# Designing a minibinder for a Kitasatospora DUF6188 protein

A histidine on a strand of the target offers both a ring to lean on and nitrogens for hydrogen bonding. Around it lies a mixed site of hydrophobic side chains, arginines and a proline-bearing loop. The target is a DUF6188 family protein from Kitasatospora, possibly just one domain of it.

Target sequence: MRTDTTSVEHADRWVPGLRGRPVTGVGTTPHLVLSLAPGWEVGVEGPALLSHGPVHANPGLPLAPASRDLALRLLGASVLSAVAFKSGALRVVFDTGLHLTCPGESSAWRITGPERWCFTSVPGGGLTVLPGPGSGPGSAPGTAGAR

The starting minibinder, 94 residues long: MSEEELRRVKSVEDLGERYSLLYRRVYDSETGEEAEAVYAVPRNPSEDDFLVGYRKNGKWYIYVYEGEEEKLVRVEPIDSAEELVKVFEEIIEQ

Predicted structure:
């Protein structure tokens, strides 16, 4: 699995640069927070479902204190697919077979990444995307190379 | 079907140069038992469309993702890894 993908915009969605990245930390209180190497974080207040396999094949569990043990199994998993929809929906599929599904309009979640990437669901529907370093070149182009 | 049989097909029956296969055993919350899932994952990291087959009740249920929708596109009584890979190839070529 490659781990150096960039975030890519499509007509109806963004693909954040999460593919191939392992979950290195899982917090469940007060909300689900996944730390992914390097420098990525996925926070989900919900509502959201965590399922084994496709949600229509195997109904998931709502993110709640009762699903904490299942959420902790995300530790060490790598992302197969992560898609942030412009509707505000989120889908993240892990290489352990777990699927995280956040419905649009109602789910509160955020993905942050290196170079100031930030994808945020909008209450009532929609997606806010803050640009990475390329959209605002840090006021100073080539900051990493400015030695 | 076995994990080893599927693994062997994956290394021989590579779904062209566009997809690789991943086998997983997953918990089925309705049956309380392990089920099988096979993912066909795009090799190109900028692509996010994949297929997943999920085995339940002696049949394989094959899902694709069209935007936000998780769509069931095929239900097959498949008995071998070779048959499953063939069905995946047919769906991809549609």
């Amino acid at each position: 699995m490659r781990t150096d993908t960039t975030s890519v915009e499509h007509a109806d969605r963004w693909v954040p640069g999460l593919r191939g990245r392992p979950v290195t930390g899982v917090g469940t209180t007060p909300h689900l927070v996944l730390s992914l190497a390097p420098g990525w974080e996925v926070g989900v207040e919900g509502p959201a479902l965590l399922s084994h396999g496709p949600v229509h094949a195997n109904p998931g569990l709502p993110l709640a204190p009762a699903s904490r043990d299942l959420a902790l199994r995300l530790l060490g998993a790598s992302v197969l697919s992560a898609v942030a929809f412009k509707s505000g929906a989120l889908r993240v599929v892990f290489d352990t077979g777990l699927h995280l599904t956040c419905p649009g309009e109602s789910s509160a979640w955020r993905i942050t990444g290196p170079e100031r990437w930030c994808f945020t669901s909008v209450p009532g529907g929609g997606l806010t995307v803050l640009p990475g370093p390329g959209s605002g070149p840090g006021s100073a182009p080539g900051t990493a190379g400015a030695r | 079907m076995s994990e080893e049989e599927l693994r062997r097909v994956k290394s021989v029956e590579d779904l062209g140069e566009r997809y690789s296969l991943l086998y997983r055993r997953v918990y089925d919350s309705e049956t309380g038992e392990e089920a099988e899932a096979v993912y066909a994952v795009p090799r190109n990291p900028s692509e996010d469309d994949f297929l997943v087959g999920y085995r339940k009740n002696g049949k394989w249920y094959i899902y694709v993702y069209e935007g936000e929708e998780e769509k069931l596109v095929r239900v097959e009584p498949i008995d071998s890894a070779e048959e499953l890979v063939k069905v995946f190839e047919e769906i991809i070529e549609q």

All structures and binding effects here are model predictions, and experiments might show something different. Each step makes replacements in the reference, the best binder so far. Target residues are always identified as such.

## R24K

R24K: keep or toss, going by predicted binding? Either, as it barely changes, so the reference stays. On the first strand, Arg24 hydrogen-bonds to the backbone of target Asp95 and rests against target Thr96. Lysine loses the packing but keeps the bond, which may be all that is needed.

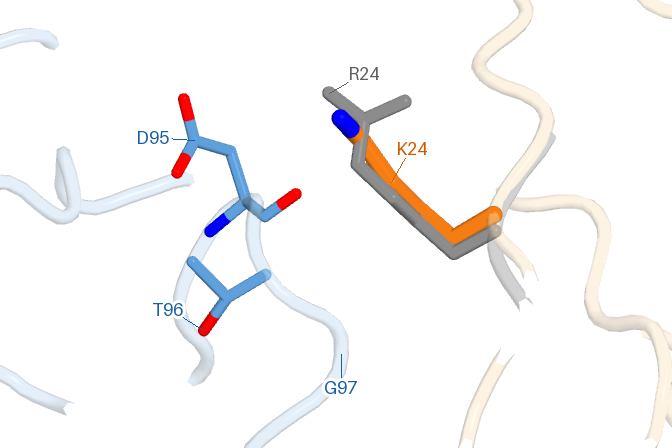
R24K beside target Asp95, Thr96 and Gly97, with the old side chain gray, the new one orange and target residues blue. The close-ups each come from a single predicted structure, whose polar contacts are dashed; the discussion ignores those that don't recur across predictions.

## Y54F

With Y54F, does the modelled binder become less sticky? No, it is about equally sticky, and the reference stands. On the third strand, phenylalanine covers target Pro54, Ala57 and Asn58 as tyrosine does. Only the hydrogen bond to that asparagine goes, suggesting the hydroxyl is dispensable.

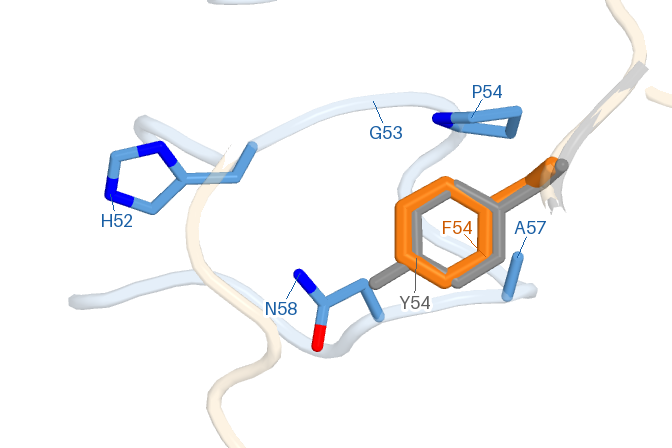
Y54F with target Pro54, Ala57 and Asn58.

## V41W, N44Q and Y54S

Are V41W, N44Q and Y54S together likely to harm binding? Yes, the predicted harm is large. Trp41, on the second strand, reaches target Leu80, Ser81 and Val93, and Gln44 keeps its loop's backbone bond to target Arg19. But Ser54 only grazes target Ala57, and binder Tyr39 slips off target Leu80 and Gly97. Losing the ring at 54 may matter, though no replacement is isolated.

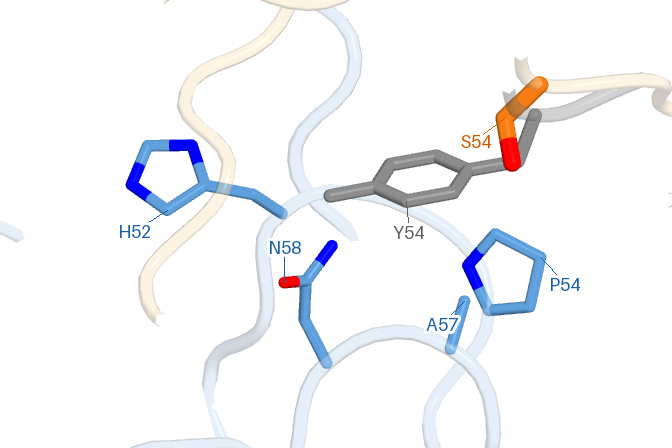
Y54S with target Pro54, Ala57 and Asn58.

## Y27V, Y54D and E70D

Do Y27V, Y54D and E70D impair predicted binding? Yes, it is plainly impaired. Val27 gives up the tyrosine's hold on target His52 and Asn58, while Asp54 merely skims the loop its predecessor covered. The shorter Asp70 still bonds to target His56 but no longer to the backbone of target Val55. Grip loosens all along this target loop, so the blame may be shared.

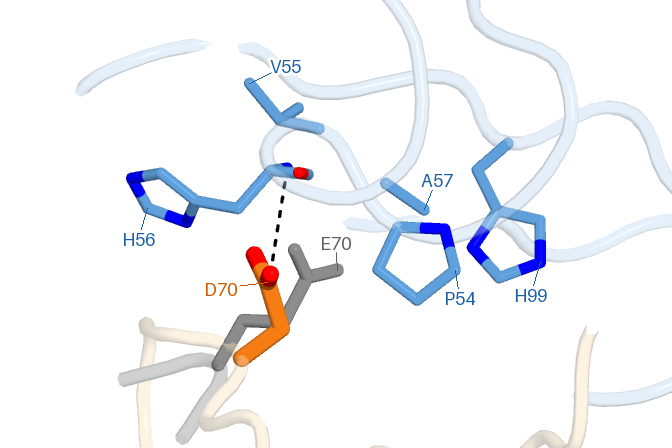
E70D with target Pro54, Val55 and His56.

## D28H, E30M and E70W

D28H, E30M and E70W: keep or toss? Toss; computed binding is far worse. His28 settles against target Asn58, but Met30 leaves target Pro59. Trp70 lies against target Pro54, Arg91 and His99, forfeiting the glutamate's hydrogen bonds to target Val55 and His56. Bulk may be a poor substitute for those bonds, although the replacements cannot be judged separately.

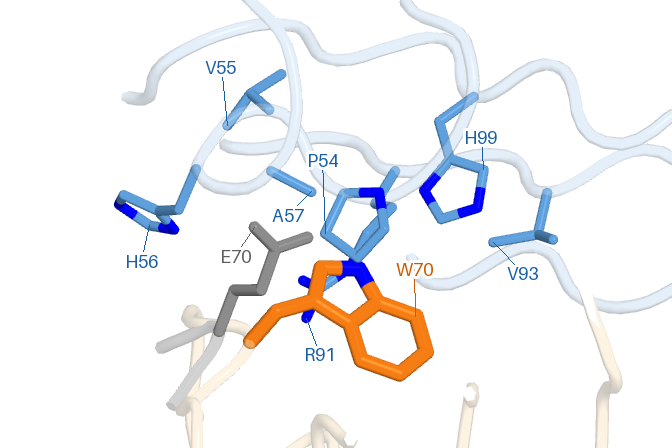
E70W with target Pro54, His56, Arg91 and His99.

## Y27F

Is the Y27F variant predicted to be less sticky? No, it holds about as well, leaving the reference unchanged. Like tyrosine, this first-strand phenylalanine leans on target His52 and bonds through its backbone to target Asn58. Neither contact needs a hydroxyl.

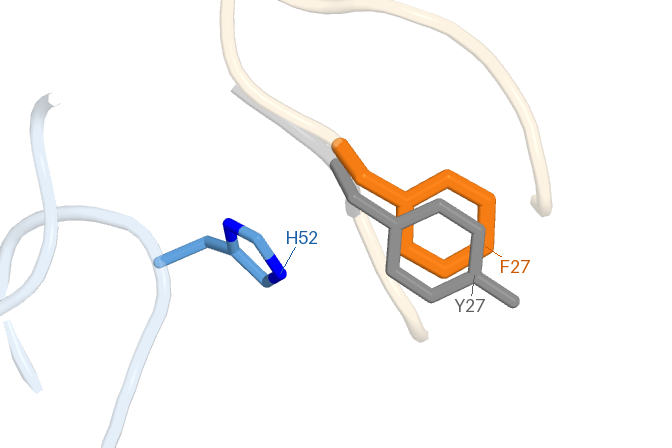
Y27F with target His52.

## Y39F, P45Y and F50Y

Are Y39F, P45Y and F50Y likely to be harmful? Yes, very harmful in the model. On the second strand, Phe39 keeps contact with target Gly97 but loses target Leu80 and His99, hydrogen bond included. Tyr50, on the third strand, bonds to that histidine instead, and Tyr45 meets target Arg19. These gains fail to rescue the combination.

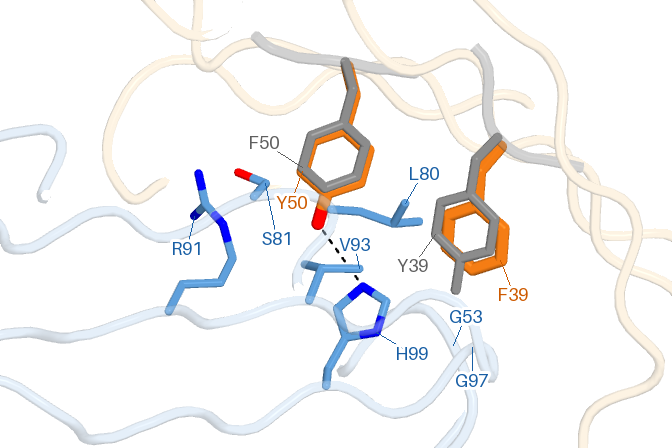
Y39F and F50Y with target Leu80, Val93, Gly97 and His99.

## E30W

Does E30W impair modelled binding? Yes, it plainly does. Loop residue Glu30 rests on target Pro59, whereas tryptophan moves to target Leu61. Binder Tyr27 and Ser29 lose their backbone bonds to target Asn58, and the tyrosine also leaves target His52. Accommodating the large ring seems to pull this stretch out of place.

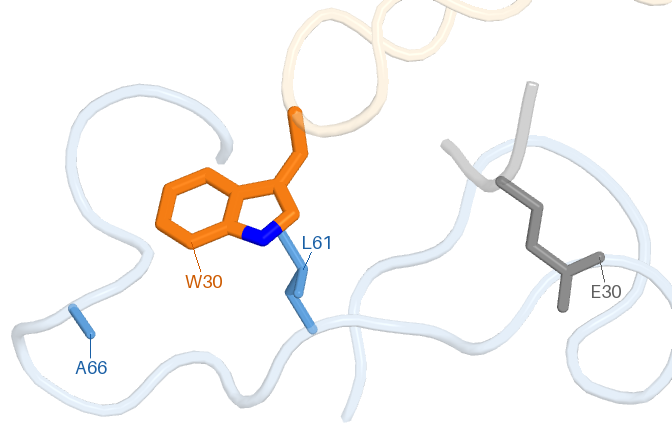
E30W with target Leu61 and Ala66, the old binder laid onto the new pose.

## D49W

D49W: keep or toss? Either; predicted binding is much the same, and the reference remains. Neither aspartate nor tryptophan makes steady contact with the target from this loop position, which probably explains why so drastic a replacement is tolerated.

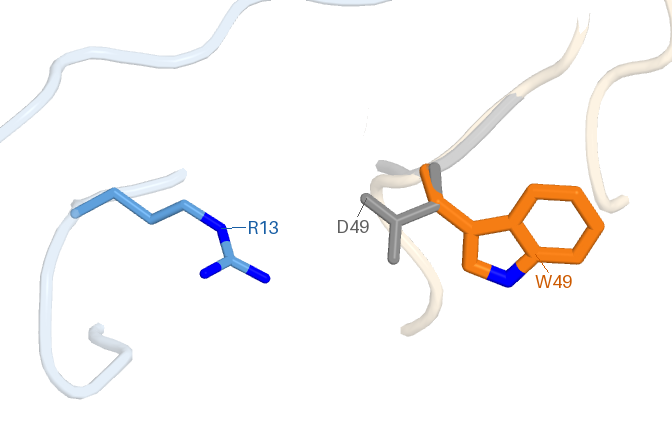
D49W with target Arg13.

## D48S

Does D48S make the modelled binder less sticky? No, it becomes stickier, and this is the new reference. Loop residue Asp48 forms a salt bridge with target Arg13 and touches target Val15 and Val83. Serine hydrogen-bonds to the arginine and keeps the Val83 contact. Binder Asp49 takes over the salt bridge, and binder Ser46 gains a backbone bond to target His10. A small, neutral side chain plausibly fits better beside the valines while its neighbor supplies the charge.

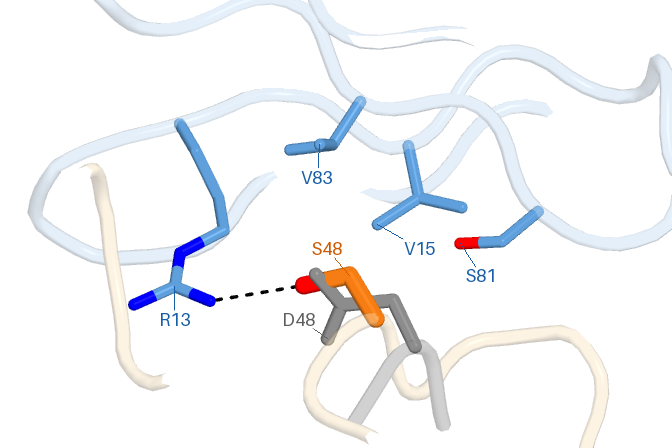
D48S with target Arg13, Val15 and Val83.

## S29N

Is S29N likely to harm binding? No, it is predicted to be neutral, and the reference keeps serine. Both residues bond to target Asn58 through the binder's loop backbone. Asparagine exchanges serine's additional bond there for one to the backbone of target Pro59, apparently an even trade.

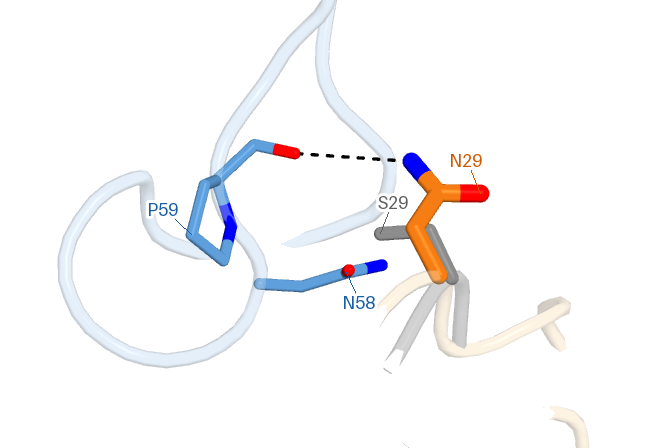
S29N with target Asn58 and Pro59.

## Y39F

Does Y39F alone impair predicted binding? Yes, severely. In the reference, Tyr39 nestles against target Leu80, Val93, Gly97 and His99 and hydrogen-bonds to the histidine. Phenylalanine retains only the leucine contact, and binder Lys56 and Glu70 lose bonds to the target's backbone. The hydroxyl appears to hold the ring in place, and its removal could account for the earlier setback that included Y39F.

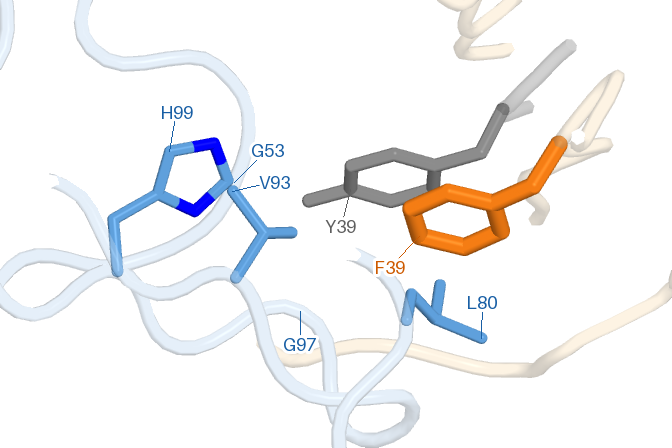
Y39F with target Leu80, Val93, Gly97 and His99.

## Y27P, T31S and R43K

Y27P, T31S and R43K: keep or toss? Keep; computed binding improves, and all three enter the reference. Pro27 preserves the packing on target His52 and the backbone bond to target Asn58. In the loops, position 31 still has no steady contact and position 43 still only brushes target Arg19. Binder Glu66 and Glu68 gain backbone bonds to target Arg13 and Arg91, respectively. The replaced residues' own contacts do not explain the gain, and none can be credited alone.

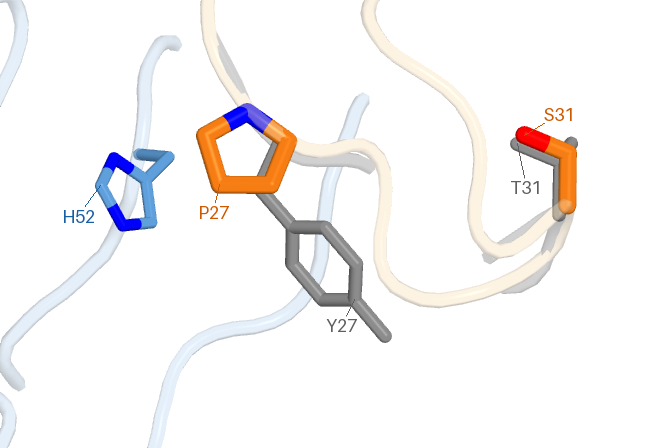
Y27P and T31S with target His52.

## Y65A

With Y65A, is the binder expected to be less sticky? No, about equally sticky, so the reference keeps tyrosine. On the fourth strand, Tyr65 lies against target Arg91, whereas alanine bonds to it through the backbone. Binder Glu70 lets go of target His56 and meets the arginine instead. The ring at 65 seems optional.

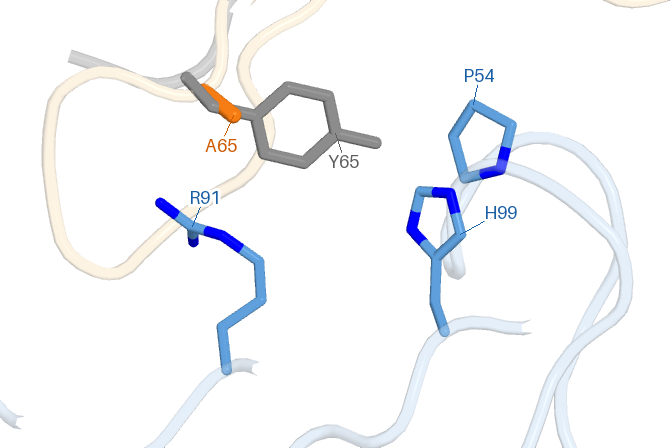
Y65A with target Pro54, Arg91 and His99.

## S48Y

Is S48Y likely to be harmful? Yes, predicted binding plainly weakens. Tyrosine spreads across target His10, Arg13, Val15 and Val83 and gains a backbone bond to target Ser81, but loses serine's bond to the arginine. The backbone bonds from binder Ser46, Glu66 and Glu68 also disappear. The ring probably props the surfaces apart despite touching more of the target itself.

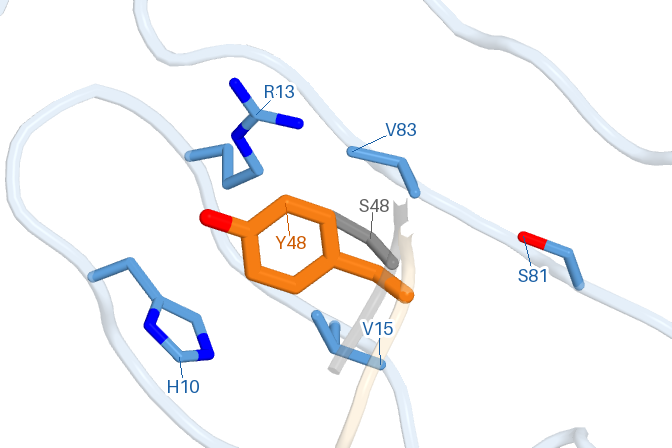
S48Y with target His10, Arg13, Val15 and Val83.

## Y65D

Does Y65D impair computed binding? Yes, greatly. Aspartate replaces packing on target Arg91 with salt bridges to both that residue and target Arg13. However, Arg13 loses its links to binder Asp49 and Glu66, and binder Ser48 leaves target Val83. Since alanine is tolerated, the likely culprit is the added charge, which may draw the arginine from its existing partners.

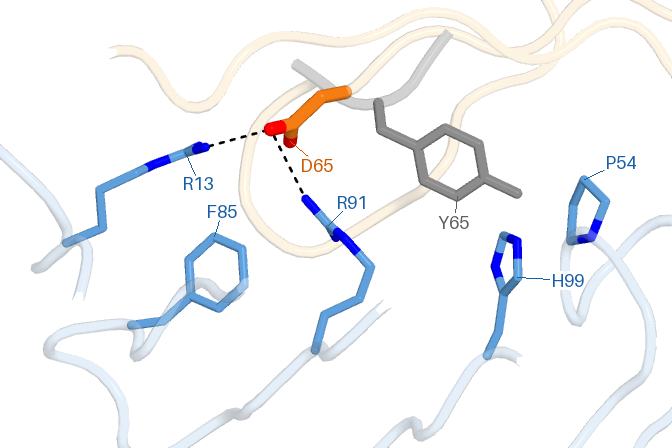
Y65D with target Arg13 and Arg91.

## What this target wants from a binder

The best design overall carries D48S together with Y27P, T31S and R43K. It is predicted to bind better than the start, with a confidently modelled interface.

Its sequence: MSEEELRRVKSVEDLGERYSLLYRRVPDSESGEEAEAVYAVPKNPSESDFLVGYRKNGKWYIYVYEGEEEKLVRVEPIDSAEELVKVFEEIIEQ

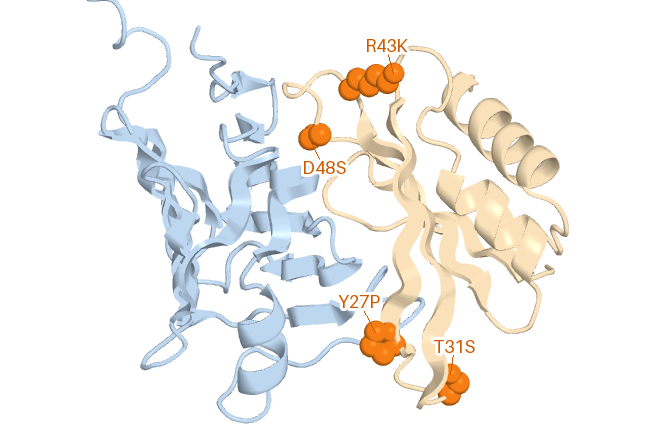
The whole final complex, with the target pale blue, the binder pale orange and side chains that differ from the start as orange spheres.

The predictions favor tyrosine at binder position 39, with its hydroxyl bonded to target His99 and its ring against target Leu80 and Val93. Binder Phe50 extends this hydrophobic patch. They also favor a small polar residue at 48, with binder Asp49 next door pairing with target Arg13.

Along the target's loop, an aromatic ring at binder position 54 appears useful for covering target Pro54 and Ala57, with or without a hydroxyl. Binder positions 27 and 29 supply backbone bonds to target Asn58, and tyrosine, phenylalanine or proline at 27 can all meet target His52. Glutamate at 70 offers hydrogen bonds to the same loop, though its value is never tested alone.

The models argue against removing the hydroxyl at 39, placing tryptophan at 30 or tyrosine at 48, and putting aspartate at 65. On this target, a new contact is expected to help only if the surrounding ones largely survive it.